Designing a minibinder against bacterial HU

The target is HU, a bacterial DNA-binding protein, and the starting design is an 83-residue minibinder.

Target sequence: MSETYNKKLLSESIAGKLDISKKQANEFIETFLDEVKEILENKGTVDLAGFGKFEVRHRAERDGFNPQTKEKIRIAASHSVGFKPAKALKDAVK

Starting design: SSKQEELINMAAALNTNEDLTIEQQKEIAKAAVSLALELFKELKKKKKKGKKKSKEEQEALQNMLSAMGKIILVILKKEKEKS

A model of the two together, with the target as the first chain:
Amino acid sequence: MSETYNKKLLSESIAGKLDISKKQANEFIETFLDEVKEILENKGTVDLAGFGKFEVRHRAERDGFNPQTKEKIRIAASHSVGFKPAKALKDAVK
Amino acid sequence: SSKQEELINMAAALNTNEDLTIEQQKEIAKAAVSLALELFKELKKKKKKGKKKSKEEQEALQNMLSAMGKIILVILKKEKEKS
């Protein structure tokens, strides 16, 4: 049975494994995530060797079709976040 | 900076030096977490002043994030070998 870990559970896991406080582990995780978020907000890339790459993908404005109204519509440009796992991570989950 | 280099060296030592006892590995990892937090607090102070990061600062940030990732991976590997 798979489990969903949140930040609290990850902090507790790291704290236990390193024998540090939950507060310190939480600060470690929060700092890491805040920096990744800031870089992505600025359309940057975070490349973590041996783990994977976080990036922002740009989707240009395009034409679409509304299947309910049968009308051609214009789909606005957008951004999305992507993650490309490194080989080591892909191998680990095989 | 020298503190950034120290963090990278700690992560590398945990990853490669099999002669370390479990207690030595734990102490190095704890020190590495503390050092990483110190370095990122200094980066937050600079961001609060509204300064743009230089190319060198952006490279330093990438190196610190990579070191944190390696520390996490060593923690996971160490727990499997401890059983």
């Amino acid at each position: 049975m798979s489990e969903t870990y949140n930040k609290k559970l990850l902090s507790e896991s790291i704290a236990g494994k390193l024998d540090i406080s939950k507060k310190q582990a939480n600060e470690f995780i929060e700092t890491f995530l805040d920096e990744v978020k800031e870089i992505l907000e600025n359309k940057g890339t975070v490349d973590l060797a041996g783990f994977g790459k976080f990036e922002v993908r740009h989707r240009a404005e395009r034409d679409g079709f509304n299947p309910q109204t049968k009308e051609k519509i214009r789909i606005a440009a957008s951004h999305s976040v992507g993650f490309k796992p490194a080989k080591a991570l892909k191998d680990a989950v095989k | 900076s020298s503190k950034q280099e120290e963090l990278i060296n700690m992560a590398a030592a945990l990853n490669t030096n099999e002669d370390l006892t479990i207690e030595q590995q734990k102490e190095i990892a704890k020190a590495a977490v503390s050092l990483a937090l110190e370095l990122f607090k200094e980066l937050k102070k600079k961001k609060k002043k509204g300064k743009k990061k230089s190319k060198e600062e952006q490279e330093a940030l990438q190196n610190m994030l990579s070191a944190m990732g390696k520390i996490i991976l060593v923690i996971l590997k160490k727990e499997k070998e401890k059983s």

The binder meets HU mainly through its second and third helices. Binder V33, L37, M68 and I72 surround target F28, while L65 and M68 cover target F32. At one end, binder K26, K30 and I75 lie against target L18. At the other, binder K47 and K53 form salt bridges with target E38.

All structures and binding effects here are model predictions, and none is an experimental finding. Each candidate adds mutations to the parent sequence, the best design up to that point, and is compared with it.

1. Problem: What does L37F+K53M do to the starting design? Solution: Predicted affinity is lower. In the parent, L37 on helix 2 rests against target E27 and F28, and loop residue K53 pairs with target E38. The candidate cannot be placed reliably, so crowding by the ring and loss of the charge are only possible explanations. The parent stays.

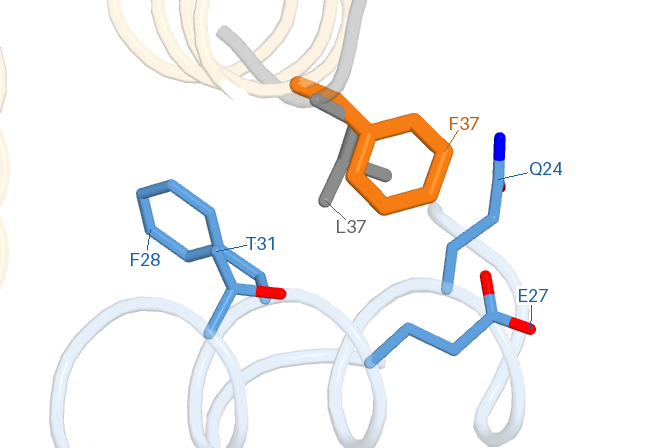
L37F near target Q24, E27, F28 and T31, with the old side chain gray, the new one orange and target residues blue. Throughout, dashed lines are the polar contacts of just the one model drawn; only those that persist from model to model count as bonds in the text.

2. Problem: How does S34G+K44R, on helix 2, fare? Solution: Predicted affinity is about the same. Glycine gives up a faint contact with target Q24, while R44 forms a salt bridge with target D34. Binder Q62 also loses its hydrogen bond to the backbone of target D47. Gains and losses may cancel, and neither mutation is kept.

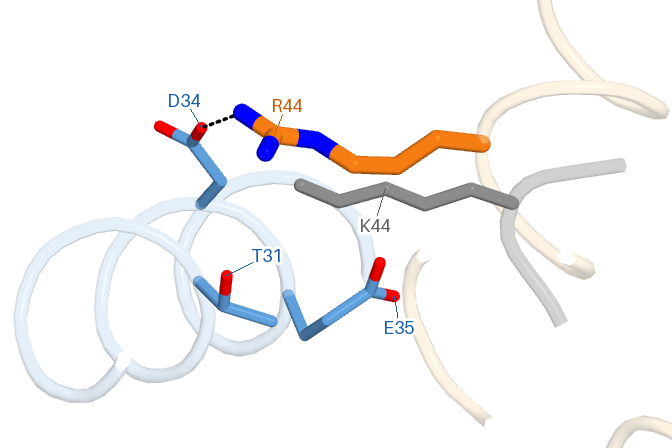
K44R with target T31, D34 and E35.

3. Problem: What follows from K30R+S83Q? Solution: The modelled interaction gets stronger. On helix 2, R30 keeps the lysine's contacts with target L18 and I20, and adds a hydrogen bond to the L18 backbone. Residue 83 has no lasting contact in either form, so the arginine is the likelier cause, though it is not tested alone. Both mutations join the parent sequence.

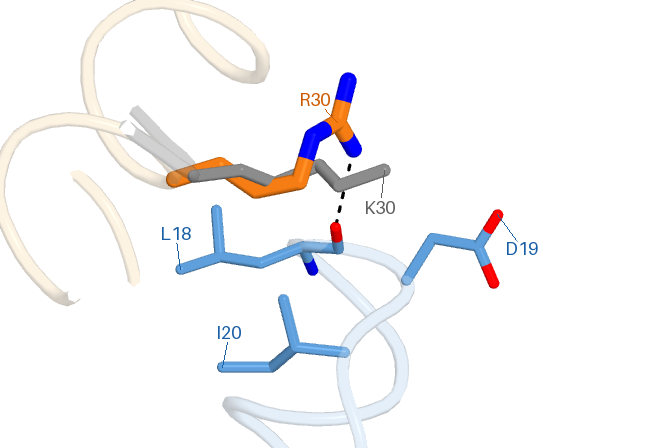
K30R with target L18, D19 and I20.

4. Problem: What about K78M, in the loop after helix 3? Solution: Predicted affinity is higher. The lysine touches target K17, whereas methionine reaches both K17 and L18. An uncharged, flexible chain probably suits a spot between a positive residue and a hydrophobic one. Binder S34 also gains a hydrogen bond to target Q24, and binder E81 a backbone bond to target G16. K78M is carried forward.

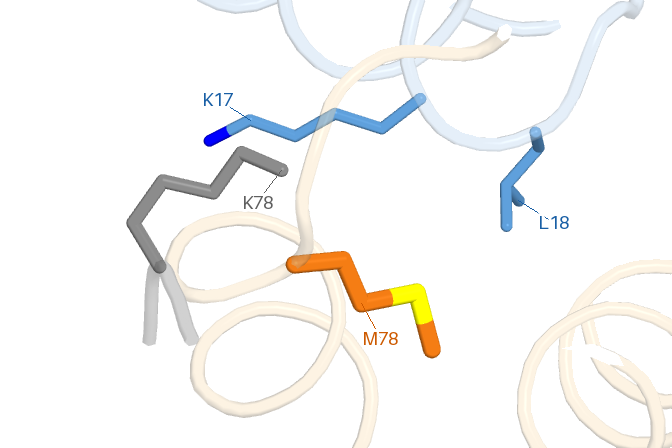
K78M with target K17 and L18.

5. Problem: How does helix 2 respond to R30Y+A36W? Solution: The modelled interaction gets much weaker, and no reliable complex emerges. Tyrosine replaces the arginine bonded to target L18, and tryptophan replaces a small alanine beside target F28. Either ring might disrupt the fit, and the parent is retained.

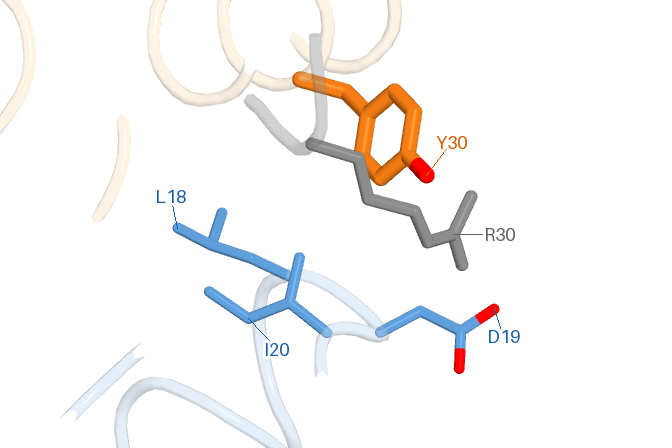
R30Y with target L18, D19 and I20.

6. Problem: What happens with A29Q+R30K? Solution: Predicted affinity is far lower. Both parent residues touch target L18, but the candidate's placement is too uncertain to read. Lysine 30 is compatible with the starting complex, so suspicion falls on a larger, polar glutamine against that leucine. This is an inference, and the pair is dropped.

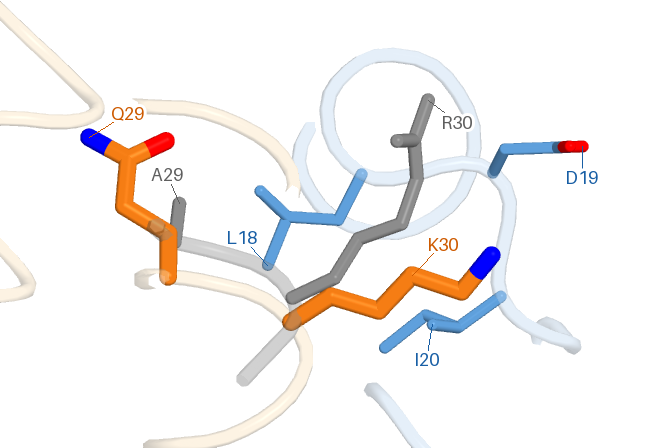
R30K and A29Q with target L18, D19 and I20.

7. Problem: Does F40I+L65M change the prediction? Solution: The modelled interaction gets weaker. I40 still meets target T31 and E35, while M65 on helix 3 keeps target F32 and E35 and trades I39 for V36. Binder A36 and I71 lose touch with target F28, suggesting a less snug fit despite the conservative chemistry. The parent stands.

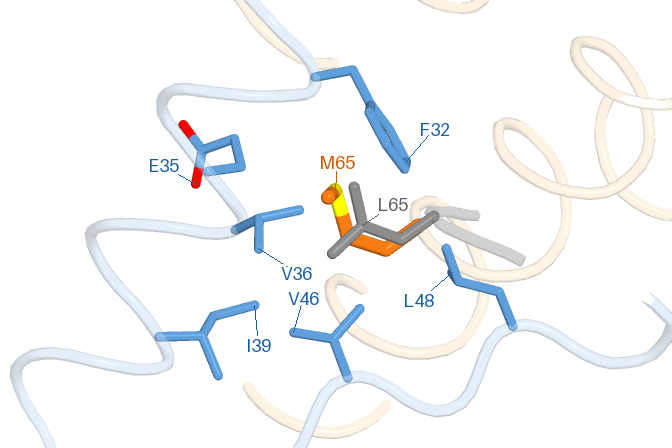
L65M with target F32, E35, V36, I39, V46 and L48.

8. Problem: Where does V33Q+F40Y lead? Solution: To much lower predicted affinity. Q33 retains target Q24 and F28 but brings a polar amide to an aromatic surface. Y40 keeps target T31 and loses E35, while binder R30 and A36 lose their packing against target L18 and F28, respectively. Added polarity may be the trouble, and neither mutation survives.

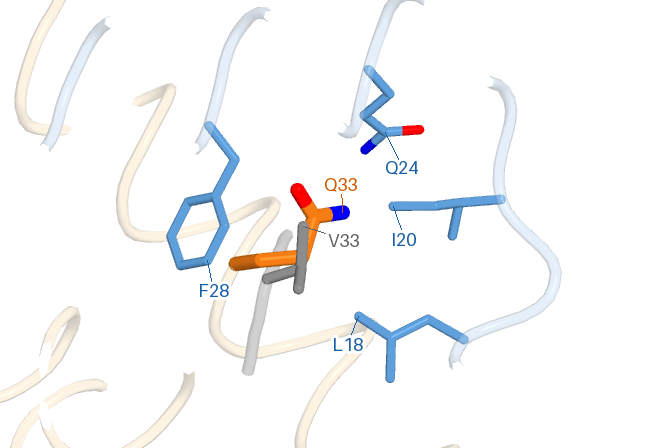
V33Q with target L18, I20, Q24 and F28.

9. Problem: What does M78T+E81D do in the final loop? Solution: It weakens the modelled interaction. The parent's M78 covers target K17 and L18, while its E81 bonds to target G16 and touches D19. Neither replacement holds a consistent contact, plausibly because both are shorter. The parent is unchanged.

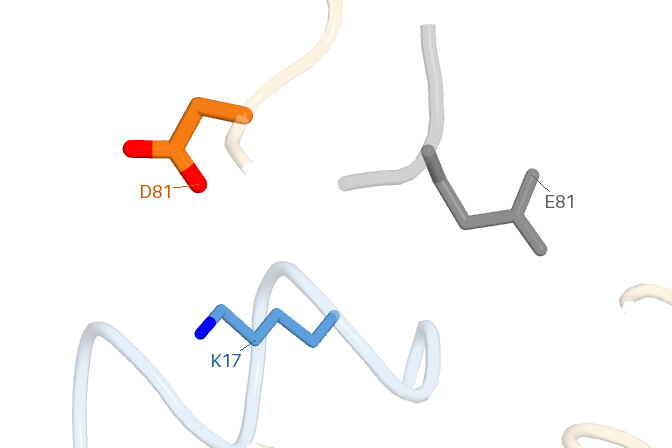
E81D with target K17, the old binder laid onto the new pose.

10. Problem: What is the effect of F40E alone? Solution: Predicted affinity is lower. Phenylalanine lies against target T31 and E35. Glutamate keeps T31 but puts a negative charge near E35, so repulsion and the loss of a broad nonpolar surface probably both count. F40 remains.

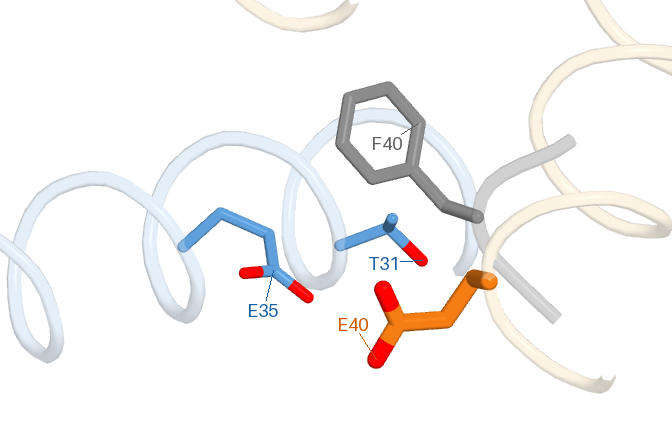
F40E with target T31 and E35.

11. Problem: How does K26Q+V33I+A36S+K70E compare? Solution: The modelled interaction is essentially unchanged. Q26 stays against target L18 and adds a hydrogen bond to the backbone of target K17. I33 and S36 preserve their predecessors' contacts around target F28, and position 70 still only grazes target A49. Lost contacts at binder R30 and E81 may offset the new bond. The set is not adopted.

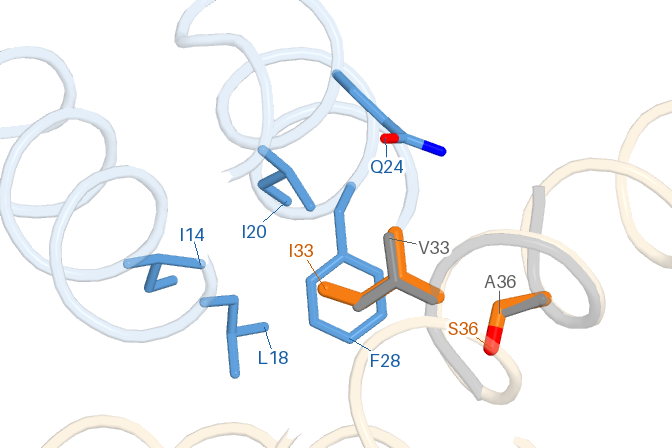
V33I and A36S with target I14, L18, I20, Q24 and F28.

12. Problem: What comes of K26R+V33I+S66Q+I75V? Solution: Predicted affinity is higher. On helix 3, S66 only skims the target, but the longer Q66 lies against target L48 and A49 and bonds to the A49 backbone. R26 adds a bond to the backbone of target K17, while I33 and V75 keep the old contacts. Candidate 11 has I33 and a similar K17 bond without a gain, which points toward Q66 without isolating it. All four enter the parent sequence.

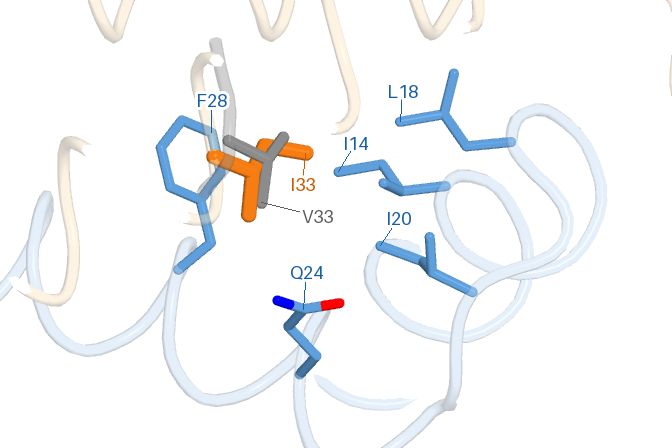
V33I with target I14, L18, I20, Q24 and F28.

13. Problem: What does K52Y+G69L bring? Solution: A stronger modelled interaction. G69 on helix 3 hardly reaches target F32, whereas leucine contacts target F32, L48 and F51. Loop residue 52 has no persistent contact before or after. Filling this hydrophobic patch is the likely explanation, although the mutations are not separated. Both are carried forward.

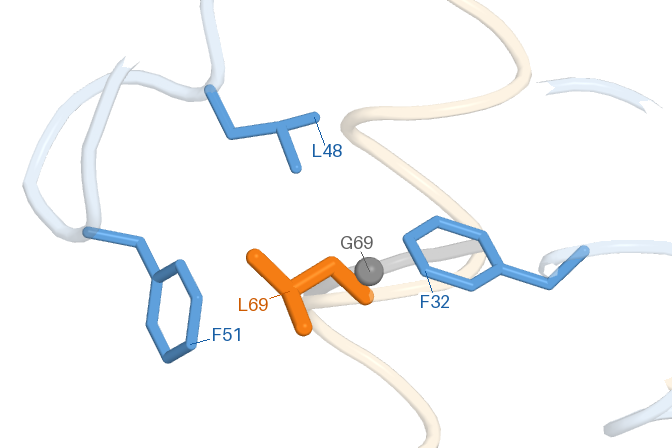
G69L with target F32, L48 and F51.

14. Problem: How does K44R+Q62S+Q66N+E81A turn out? Solution: Predicted affinity holds about level. R44 gains salt bridges with target E35 and E38, but S62 loses the glutamine's bonds to the backbone of target T45 and D47. N66 bonds to the backbone of target D47 and A49, and A81 to that of target G16. These polar exchanges seem to balance, and the parent stays.

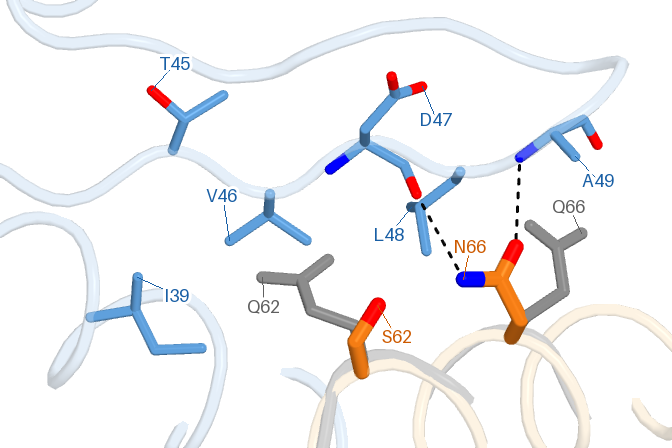
Q66N and Q62S with target I39, T45, V46, D47, L48 and A49.

15. Problem: And Q62N+Q66N+L69T+E81A? Solution: Predicted affinity is lower. N66 and A81 make the same backbone bonds as in candidate 14, and N62, like S62, loses the glutamine's. The main difference is T69, which keeps target F51 but loses F32 and L48. That implicates a smaller, more polar residue on the hydrophobic patch. The candidate is set aside.

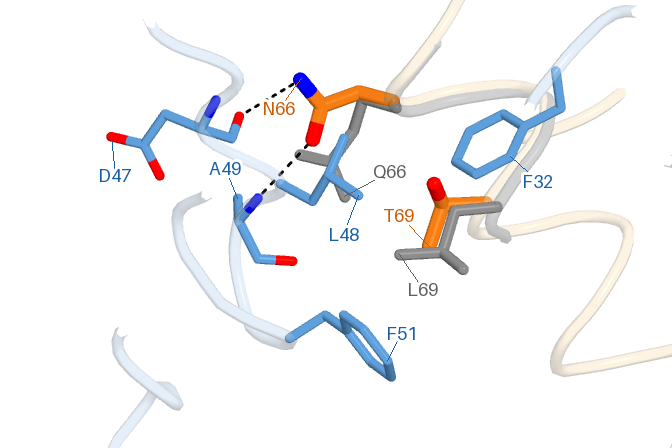
Q66N and L69T with target F32, D47, L48, A49 and F51.

16. Problem: What results from R30M+K47Y+M68E+V75E? Solution: The modelled interaction gets far weaker, with no dependable binding arrangement. The mutations remove the side chains that bond to target L18 and pair with target E35 and E38. They also put glutamates where the parent covers target F28, F32, I14 and L18. Burying charge is usually costly, but no single mutation can be blamed. None is kept.

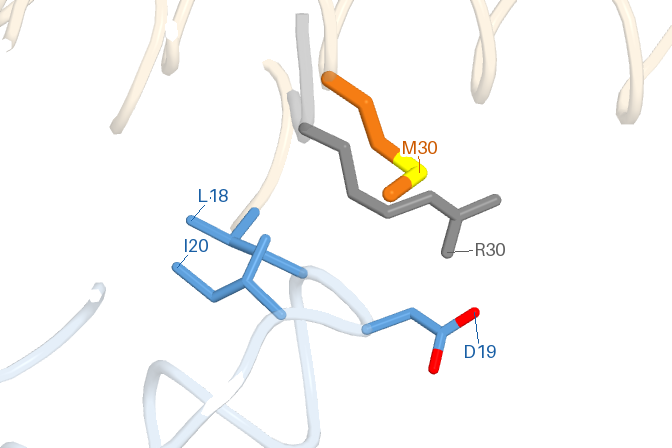
R30M with target L18, D19 and I20.

17. Problem: How does helix 3 take L69V+I72W? Solution: Predicted affinity is lower. V69 still touches target F32, L48 and F51. W72 exchanges the isoleucine's contact with target F28 for I14, I29 and F32, and binder L76 loses target L10. The bulky ring may shift the helix, though the contacts do not settle the cause. The parent is retained.

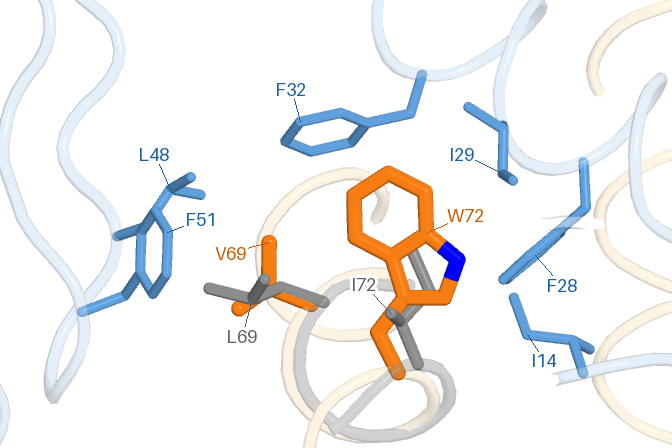
L69V and I72W with target I14, F28, I29, F32, L48 and F51.

18. Problem: What does L37I+E81A do? Solution: The modelled interaction stays much the same. I37 adds target F28 to the leucine's contact with E27, and A81 makes a backbone bond to target G16, which needs no particular side chain. Binder K41 gains a salt bridge with target E27, while binder S34 loses its bond to target Q24. The mutations appear tolerated but are not adopted.

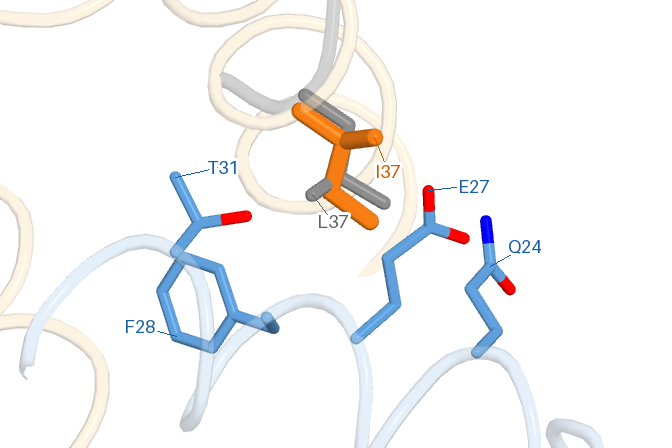
L37I with target Q24, E27, F28 and T31.

19. Problem: What is the effect of L61I, on helix 3? Solution: Predicted affinity is about unchanged. The side chain's contact moves from target I39 to E35, and binder K53 pairs with target E38 as binder K47 loses its packing there. This edge seems to accept either isomer, and L61 stays.

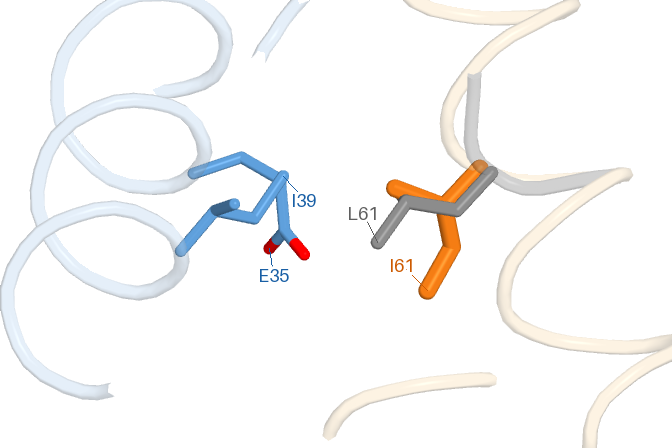
L61I with target E35 and I39.

The best design is candidate 13, which accumulates K26R+K30R+V33I+K52Y+S66Q+G69L+I75V+K78M+S83Q. Its predicted affinity is far higher than the starting design's, and its interface is modelled with confidence.

Final design: SSKQEELINMAAALNTNEDLTIEQQREIARAAISLALELFKELKKKKKKGKYKSKEEQEALQNMLQAMLKIILVVLKMEKEKQ

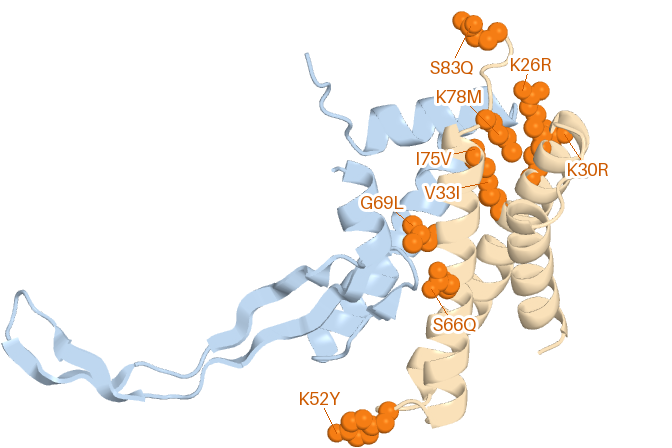
The whole final complex, with the target pale blue, the binder pale orange and side chains that differ from the start as orange spheres.

So what does HU want from a binder? The predictions favor close nonpolar cover of its hydrophobic face. Binder I33, A36, M68, I71 and I72 surround target F28, L65 and M68 meet target F32, and leucine at 69 spans target F32, L48 and F51. Binder V75 and M78 cover target L18, with methionine at 78 the one gain shown in isolation. Phenylalanine at 40 is preferred over target T31 and E35.

Around that core, the predictions favor polar side chains that reach the target's backbone: arginines at binder 26 and 30 for target K17 and L18, and glutamines at 62 and 66 for target T45, D47 and A49. Binder K47 complements target E35 and E38, although the extra salt bridges from R44 come with no net gain.

The predictions argue against a negative charge at binder 40. More tentatively, since the evidence comes from combined mutations, they disfavor polar or charged residues at 29, 33, 68, 69 and 75, large rings at 30, 36, 37 and 72, and a short side chain at 78.